Design review of a minibinder against a LytTR family transcriptional regulator

The target, a LytTR family transcriptional regulator from Winogradskyella sp., or possibly one domain of it: MINNSLTNLESNLNPFNFLRTNRTFIVNKQAISKISTYKNPRLKLILNTKLAKDIIVSREKVNTFKNWLDK

The starting design, a 76-residue minibinder: MSRLARRVAIQETILERSGDPDTPEERRALRVNKRRLRRLRRALLRGDDSAAARRAARRAIRAAQRLMNKNGVVKQ

Backbone model:
Amino acid sequence: MINNSLTNLESNLNPFNFLRTNRTFIVNKQAISKISTYKNPRLKLILNTKLAKDIIVSREKVNTFKNWLDK
Amino acid sequence: MSRLARRVAIQETILERSGDPDTPEERRALRVNKRRLRRLRRALLRGDDSAAARRAARRAIRAAQRLMNKNGVVKQ
Repeated sequence: MINNSLTNLESNLNPFNFLRTNRTFIVNKQAISKISTYKNPRLKLILNTKLAKDIIVSREKVNTFKNWLDK
Repeated sequence: MSRLARRVAIQETILERSGDPDTPEERRALRVNKRRLRRLRRALLRGDDSAAARRAARRAIRAAQRLMNKNGVVKQ
């Protein structure tokens, strides 16, 4: 049986381009159109792709996300 | 399951869970690559270990990875 967890999928994506922002989503750096505050300290991402809802960067991931953007 | 078949299956799942691309051409490319990975996964699981099958699988994996450079999200 193939492990289809987001954790396993994440390990098979290029970490320079992809980062897990919460339990639900892994986001491509190049797809991020806008970043805004969402109930500090969390962030809200707007992507340049079609999605039904905003992508939230969880509190535990905010620092990792900011460091990842500088790479 | 062979390591290569596992790699193909993982790439297939990544494409299945990717966000919708912006253009019809990108959406078609996504569908084509998913279908190709599925066929190769099935062939490998049936025991096709020919050099040709292995080369095709590695090429399909690379093509899927290049396509993902344009995709914006992978969803649970």

The site runs from the target's N-terminal loop (I2, N4) across a helix (L6, L9, N12) to a strand (F25 to N28), with L13, F18 and the loop from N48 to L51 alongside. The binder's first helix lies against the target's N-terminal region, the end of its third helix meets target F18, and its short C-terminal strand pairs with the target's strand. All structures and binding effects here are computed by a model, not measured.

The first variant is R17V. In the binder's first helix, R17 hydrogen-bonds to the backbone of target N4 and rests against target N4 and L9. The variant comes out far behind the starting design in the prediction. It has no reliable modelled placement, but a short, nonpolar valine side chain could not supply that hydrogen bond.

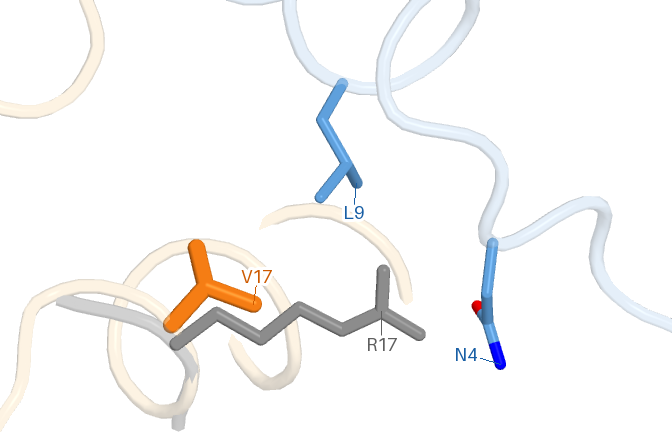
R17V laid onto the earlier design's pose, with the old side chain gray, the new one orange and target N4 and L9 blue. Throughout, dashed lines are the polar contacts of just the one model drawn; the text follows the consensus of the predictions, so the two can differ.

R6V+N71E changes a first-helix arginine that touches target I2 and a loop asparagine whose backbone bonds to target N28. The pair is predicted to destabilize the complex severely. The model cannot place this binder with confidence, and either swap could be responsible.

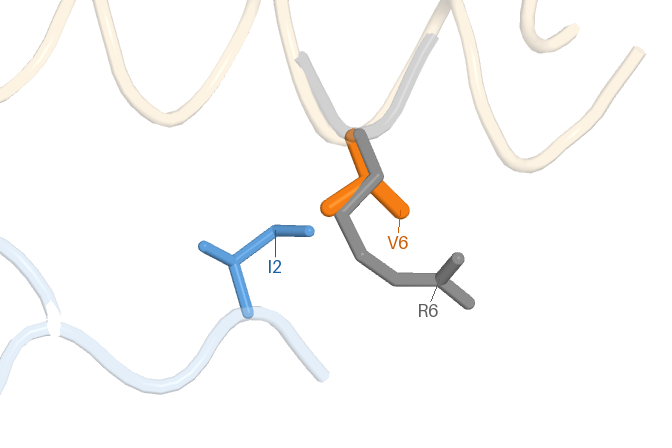
R6V laid onto the earlier design's pose, with target I2.

K75P replaces a lysine in the binder's strand that lies against target F25. In the prediction it falls far behind, without a dependable pose. Proline restricts the backbone and lacks an amide hydrogen, so it probably distorts the strand that pairs with the target.

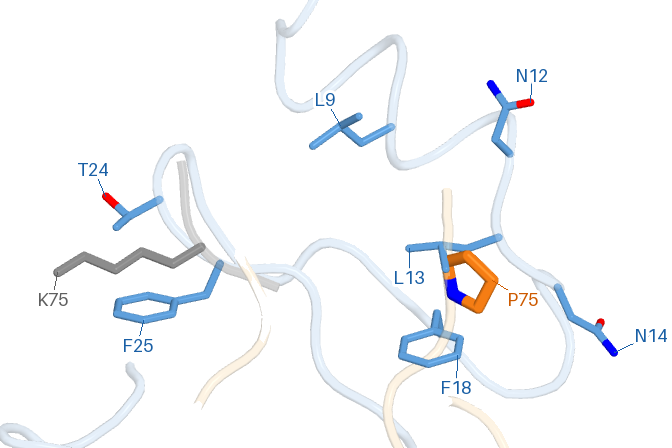
K75P laid onto the earlier design's pose, with target L9, N12, L13, N14, F18, T24 and F25.

R17Y+N69D alters the arginine at target N4 and L9, along with a third-helix asparagine whose backbone bonds to target N28. A large destabilization is predicted, so the starting sequence remains the working design. No trustworthy pose emerges. Losing arginine is a plausible cause, given R17V, although the new aspartate may contribute.

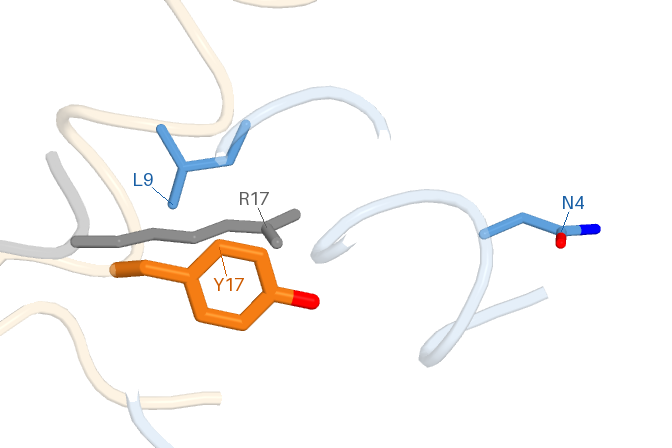
R17Y with target N4 and L9.

D20F changes an aspartate in the loop after the first helix that only grazes target T49 and K50. It comes out far ahead in the prediction and becomes the working design. The F20 backbone bonds to target T49, binder P21 meets target N48, and binder D22 forms a salt bridge with target K50. Meanwhile, binder R17 leaves target L9, and binder N71 and G72 lose backbone bonds to target N28. The benefit seems to come from reseating the whole loop, more than from any direct contact by the ring.

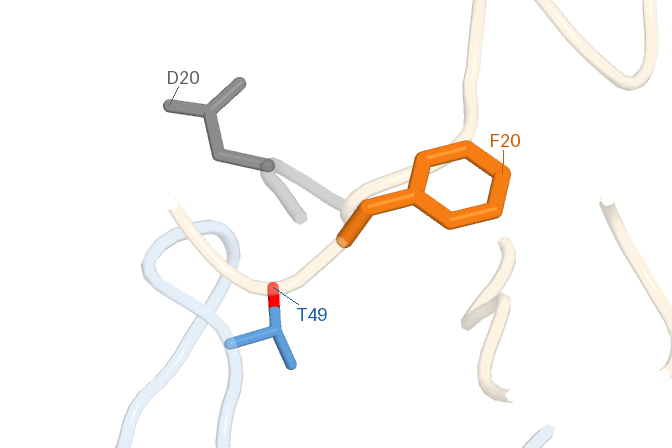
D20F with target T49, the old binder laid onto the new pose.

G72P replaces the glycine just before the binder's strand, now only in glancing contact with target F18 and N28. The swap is predicted to destabilize the complex strongly. P72 makes a backbone bond to target N28 and touches target T49, and binder R17 regains target L9. However, binder P21, M68 and V73 lose links to target N48, N28 and T49, respectively. A rigid proline may gain its own contacts by displacing its neighbors.

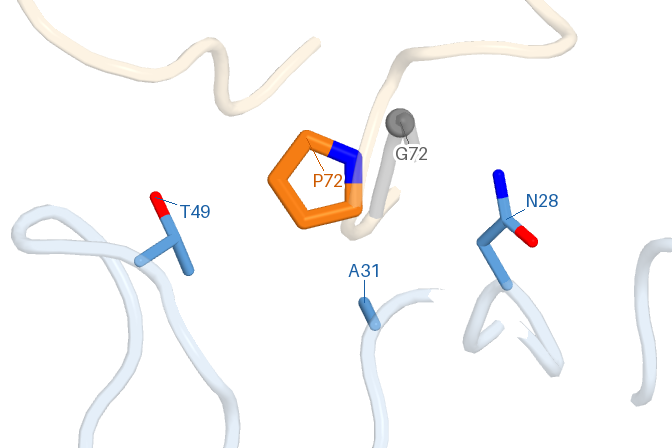
G72P with target N28, A31 and T49.

Q11F+G19F changes a first-helix glutamine that brushes target N12 and a loop glycine that skims target T49 and L51. The pair is predicted to stabilize the complex, and both swaps join D20F in the working design. F11 lies against target N12 and F19 against target L51. Binder T13 and N71 gain hydrogen bonds to target N4 and N48, respectively, and binder R17 returns to target L9, though the D22 salt bridge is among the contacts lost. The rings probably fill loosely packed space, but neither can take the credit alone.

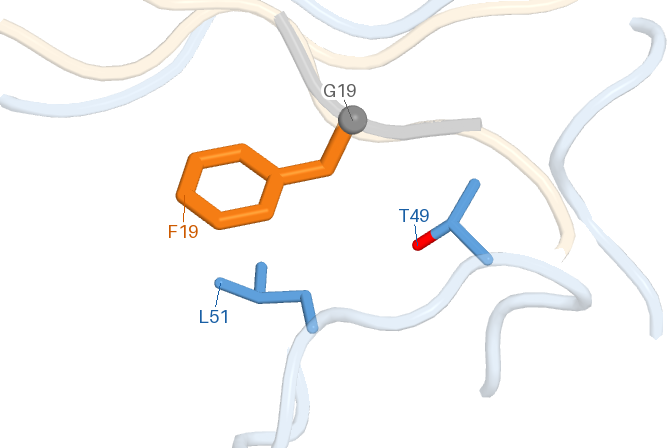
G19F with target T49 and L51.

F11V shrinks the new side chain resting on target N12. This variant comes out far behind the working design in the prediction. Valine keeps no lasting contact, and the hydrogen bonds just gained by binder T13 and N71 disappear. The ring's reach appears to matter, though valine's poor fit in helices could add to the cost.

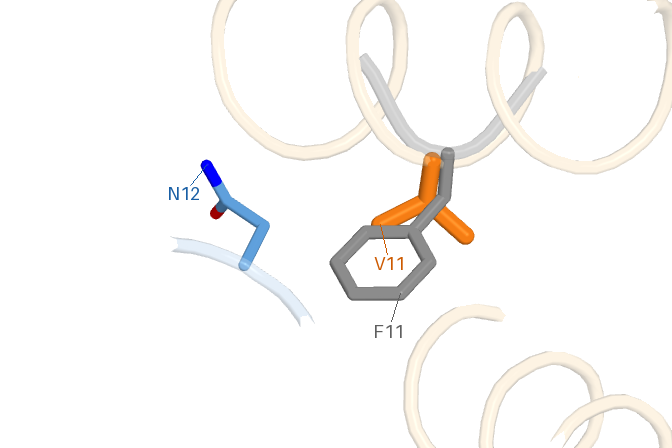
F11V with target N12.

R17D reverses the charge of the residue that bonds to the backbone of target N4 and touches target L9. The prediction puts it far behind, with no credible placement. Like valine and tyrosine, aspartate lacks arginine's long, flexible arm tipped with hydrogen-bond donors, which is probably what this position needs.

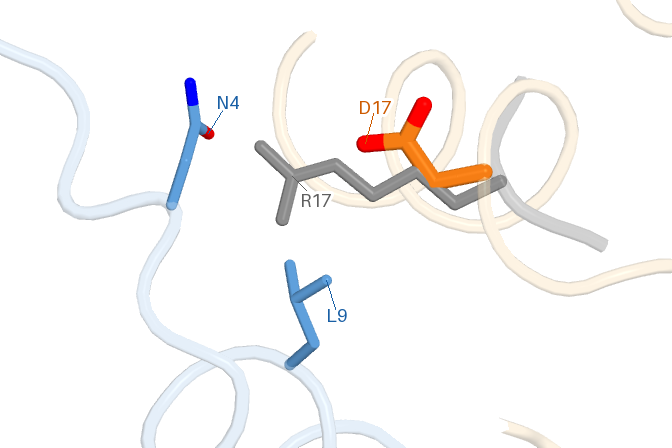
R17D laid onto the earlier design's pose, with target N4 and L9.

In T13Q+N71Y, the original threonine bonds to target N4 and touches target N4 and L9, while the asparagine touches target A31 and bonds to target N48. Together the swaps are predicted to destabilize the complex greatly. Q13 merely rests on target N4, Y71 meets target Q30, and binder V73 loses target V27. Both larger side chains give up their hydrogen bonds, a likely cause, though their effects cannot be separated.

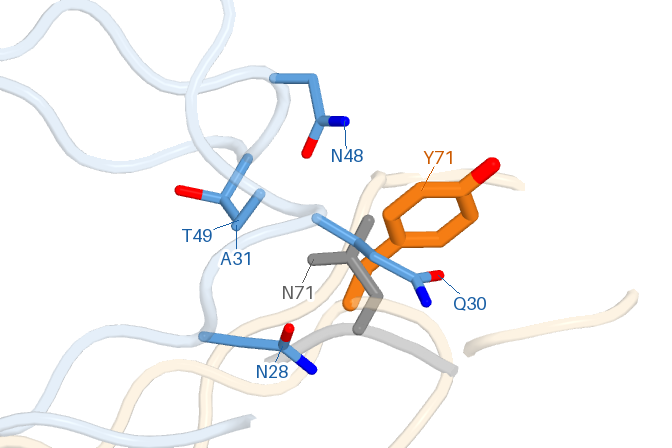
N71Y with target N28, Q30, A31, N48 and T49.

R6A+V74Y changes the arginine on target I2 and the strand valine that meets target I26 through both packing and a backbone bond. It lands far behind in the prediction. Y74 keeps the backbone bond and reaches target L9, L13 and F18, but A6 has no stable contact, and binder R17, F20 and P21 lose links to target L9, K50 and N48, respectively. The tyrosine may crowd the interface, or the missing arginine may outweigh what the ring adds.

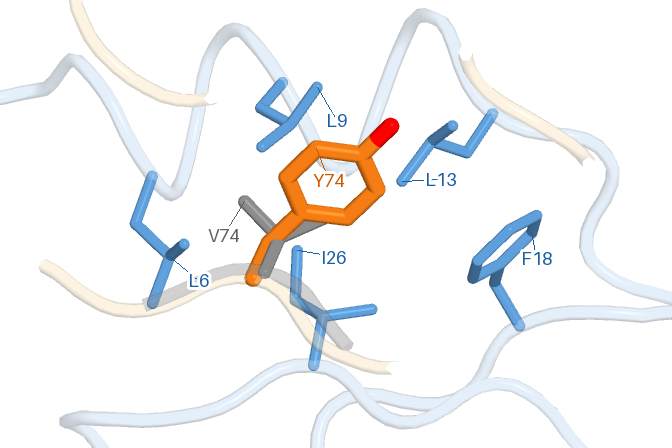
V74Y with target L6, L9, L13, F18 and I26.

M68V shortens a third-helix methionine that contacts target L13 and F18 and bonds through its backbone to target N28. The variant comes out behind in the prediction. Valine retains target F18 and N28 but misses L13, and binder N69 and N71 lose hydrogen bonds to target N17 and N48. Methionine's length probably lets it span this hydrophobic patch while keeping its neighbors in position.

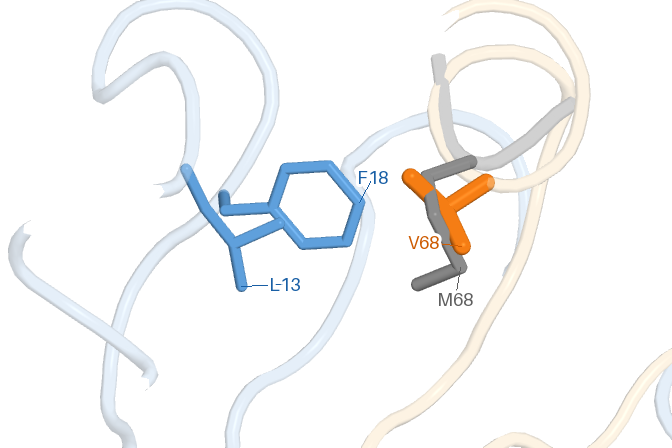
M68V with target L13 and F18.

N71Q adds a methylene to the side chain that touches target A31 and bonds to target N48. It is predicted to destabilize the complex sharply. Without a reliable pose, contacts cannot explain the result. Because the amide is preserved, a tight limit on length is a reasonable inference, consistent with the variants carrying glutamate or tyrosine here.

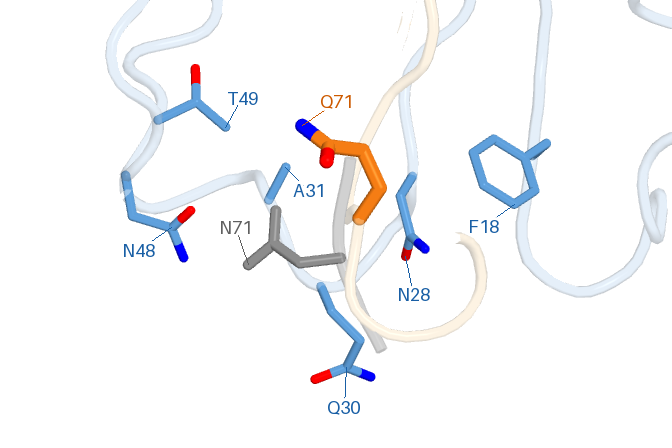
N71Q laid onto the earlier design's pose, with target F18, N28, Q30, A31, N48 and T49.

D22S replaces the loop aspartate lying against target K50. The prediction places it behind the working design. Serine makes no persistent contact, and binder F20, N71 and V73 lose links to target K50, N48 and V27, respectively. Even without a salt bridge, a negative charge near the lysine may help position the loop.

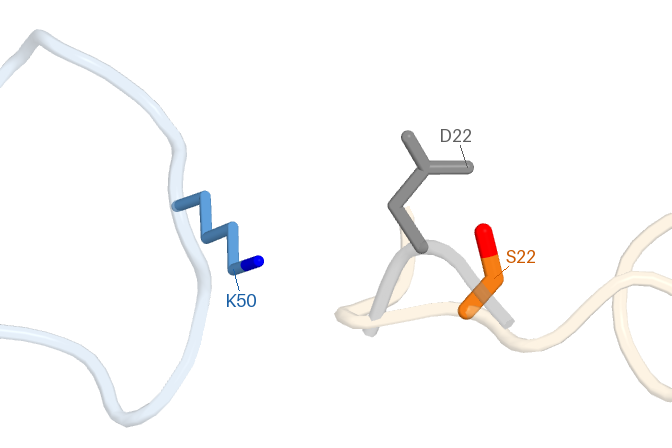
D22S with target K50.

N69K changes an asparagine that hydrogen-bonds to target N17 and, through its backbone, to target N28. The swap is predicted to destabilize the complex by a wide margin. Lysine keeps only the backbone bond, and binder V73 slips off target V27. The short, neutral amide seems a better partner for target N17.

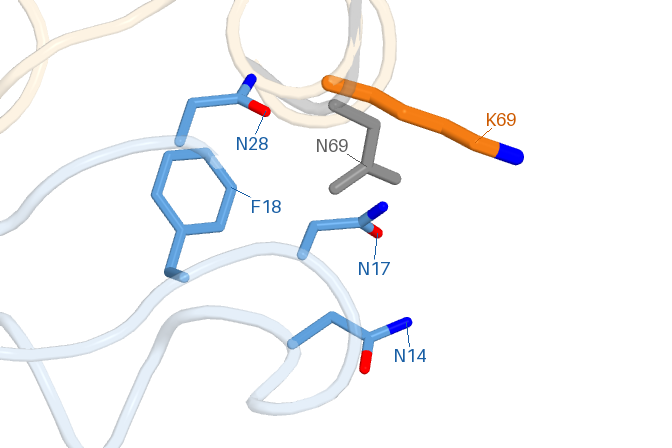
N69K with target N14, N17, F18 and N28.

R6I+V74I puts isoleucine in place of both the arginine on target I2 and the valine paired with target I26. It comes out far behind in the prediction, with no dependable pose to interpret. Every variant that replaces binder R6 also carries another swap, so the arginine's importance is suggested but not isolated, and the same holds for V74.

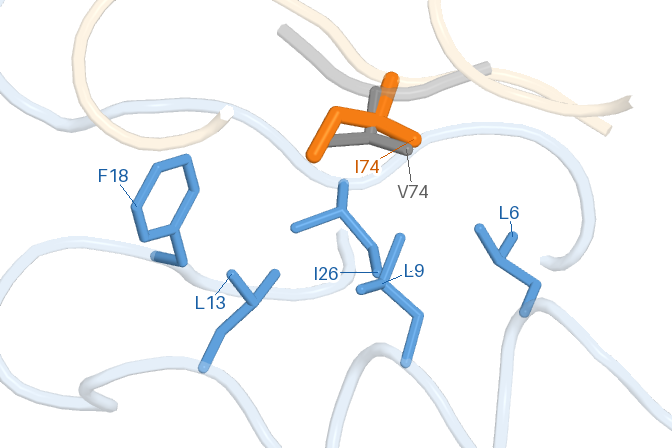
V74I with target L6, L9, L13, F18 and I26.

The best design overall carries Q11F+G19F+D20F and comes out far ahead of the start in the prediction, with a confidently modelled interface: MSRLARRVAIFETILERSFFPDTPEERRALRVNKRRLRRLRRALLRGDDSAAARRAARRAIRAAQRLMNKNGVVKQ

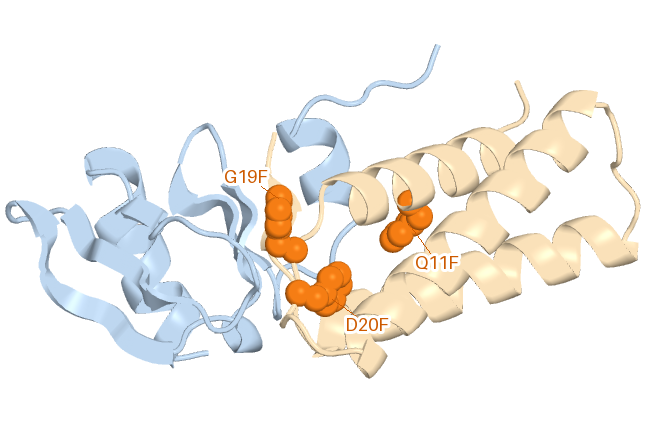
The whole final complex, with the target pale blue, the binder pale orange and the side chains that differ from the start as orange spheres.

The predictions favor a binder that holds the target's N-terminal region, its strand and its N48 to L51 loop together. On the binder's first helix, that means a large aromatic at 11 against target N12, arginine at 17 reaching the backbone of target N4, and probably a small hydrogen-bonding threonine at 13. In the following loop, they favor phenylalanine at 20, aspartate at 22 beside target K50 and, less certainly, phenylalanine at 19 on target L51.

Toward the binder's C-terminus, they favor a long hydrophobic side chain at 68 across target L13 and F18, asparagines at 69 and 71 for target N17 and N48, and glycine at 72. This leads into a strand with valines at 73 and 74 and backbone pairing to target I26. They argue against proline at 72 or 75, a longer side chain at 71, lysine at 69 and shorter side chains at 11, 17, 22 or 68. Binder R6 and V74 are best retained until tested separately. Throughout, new contacts at a swapped position need weighing against what the rest of the modelled interface loses.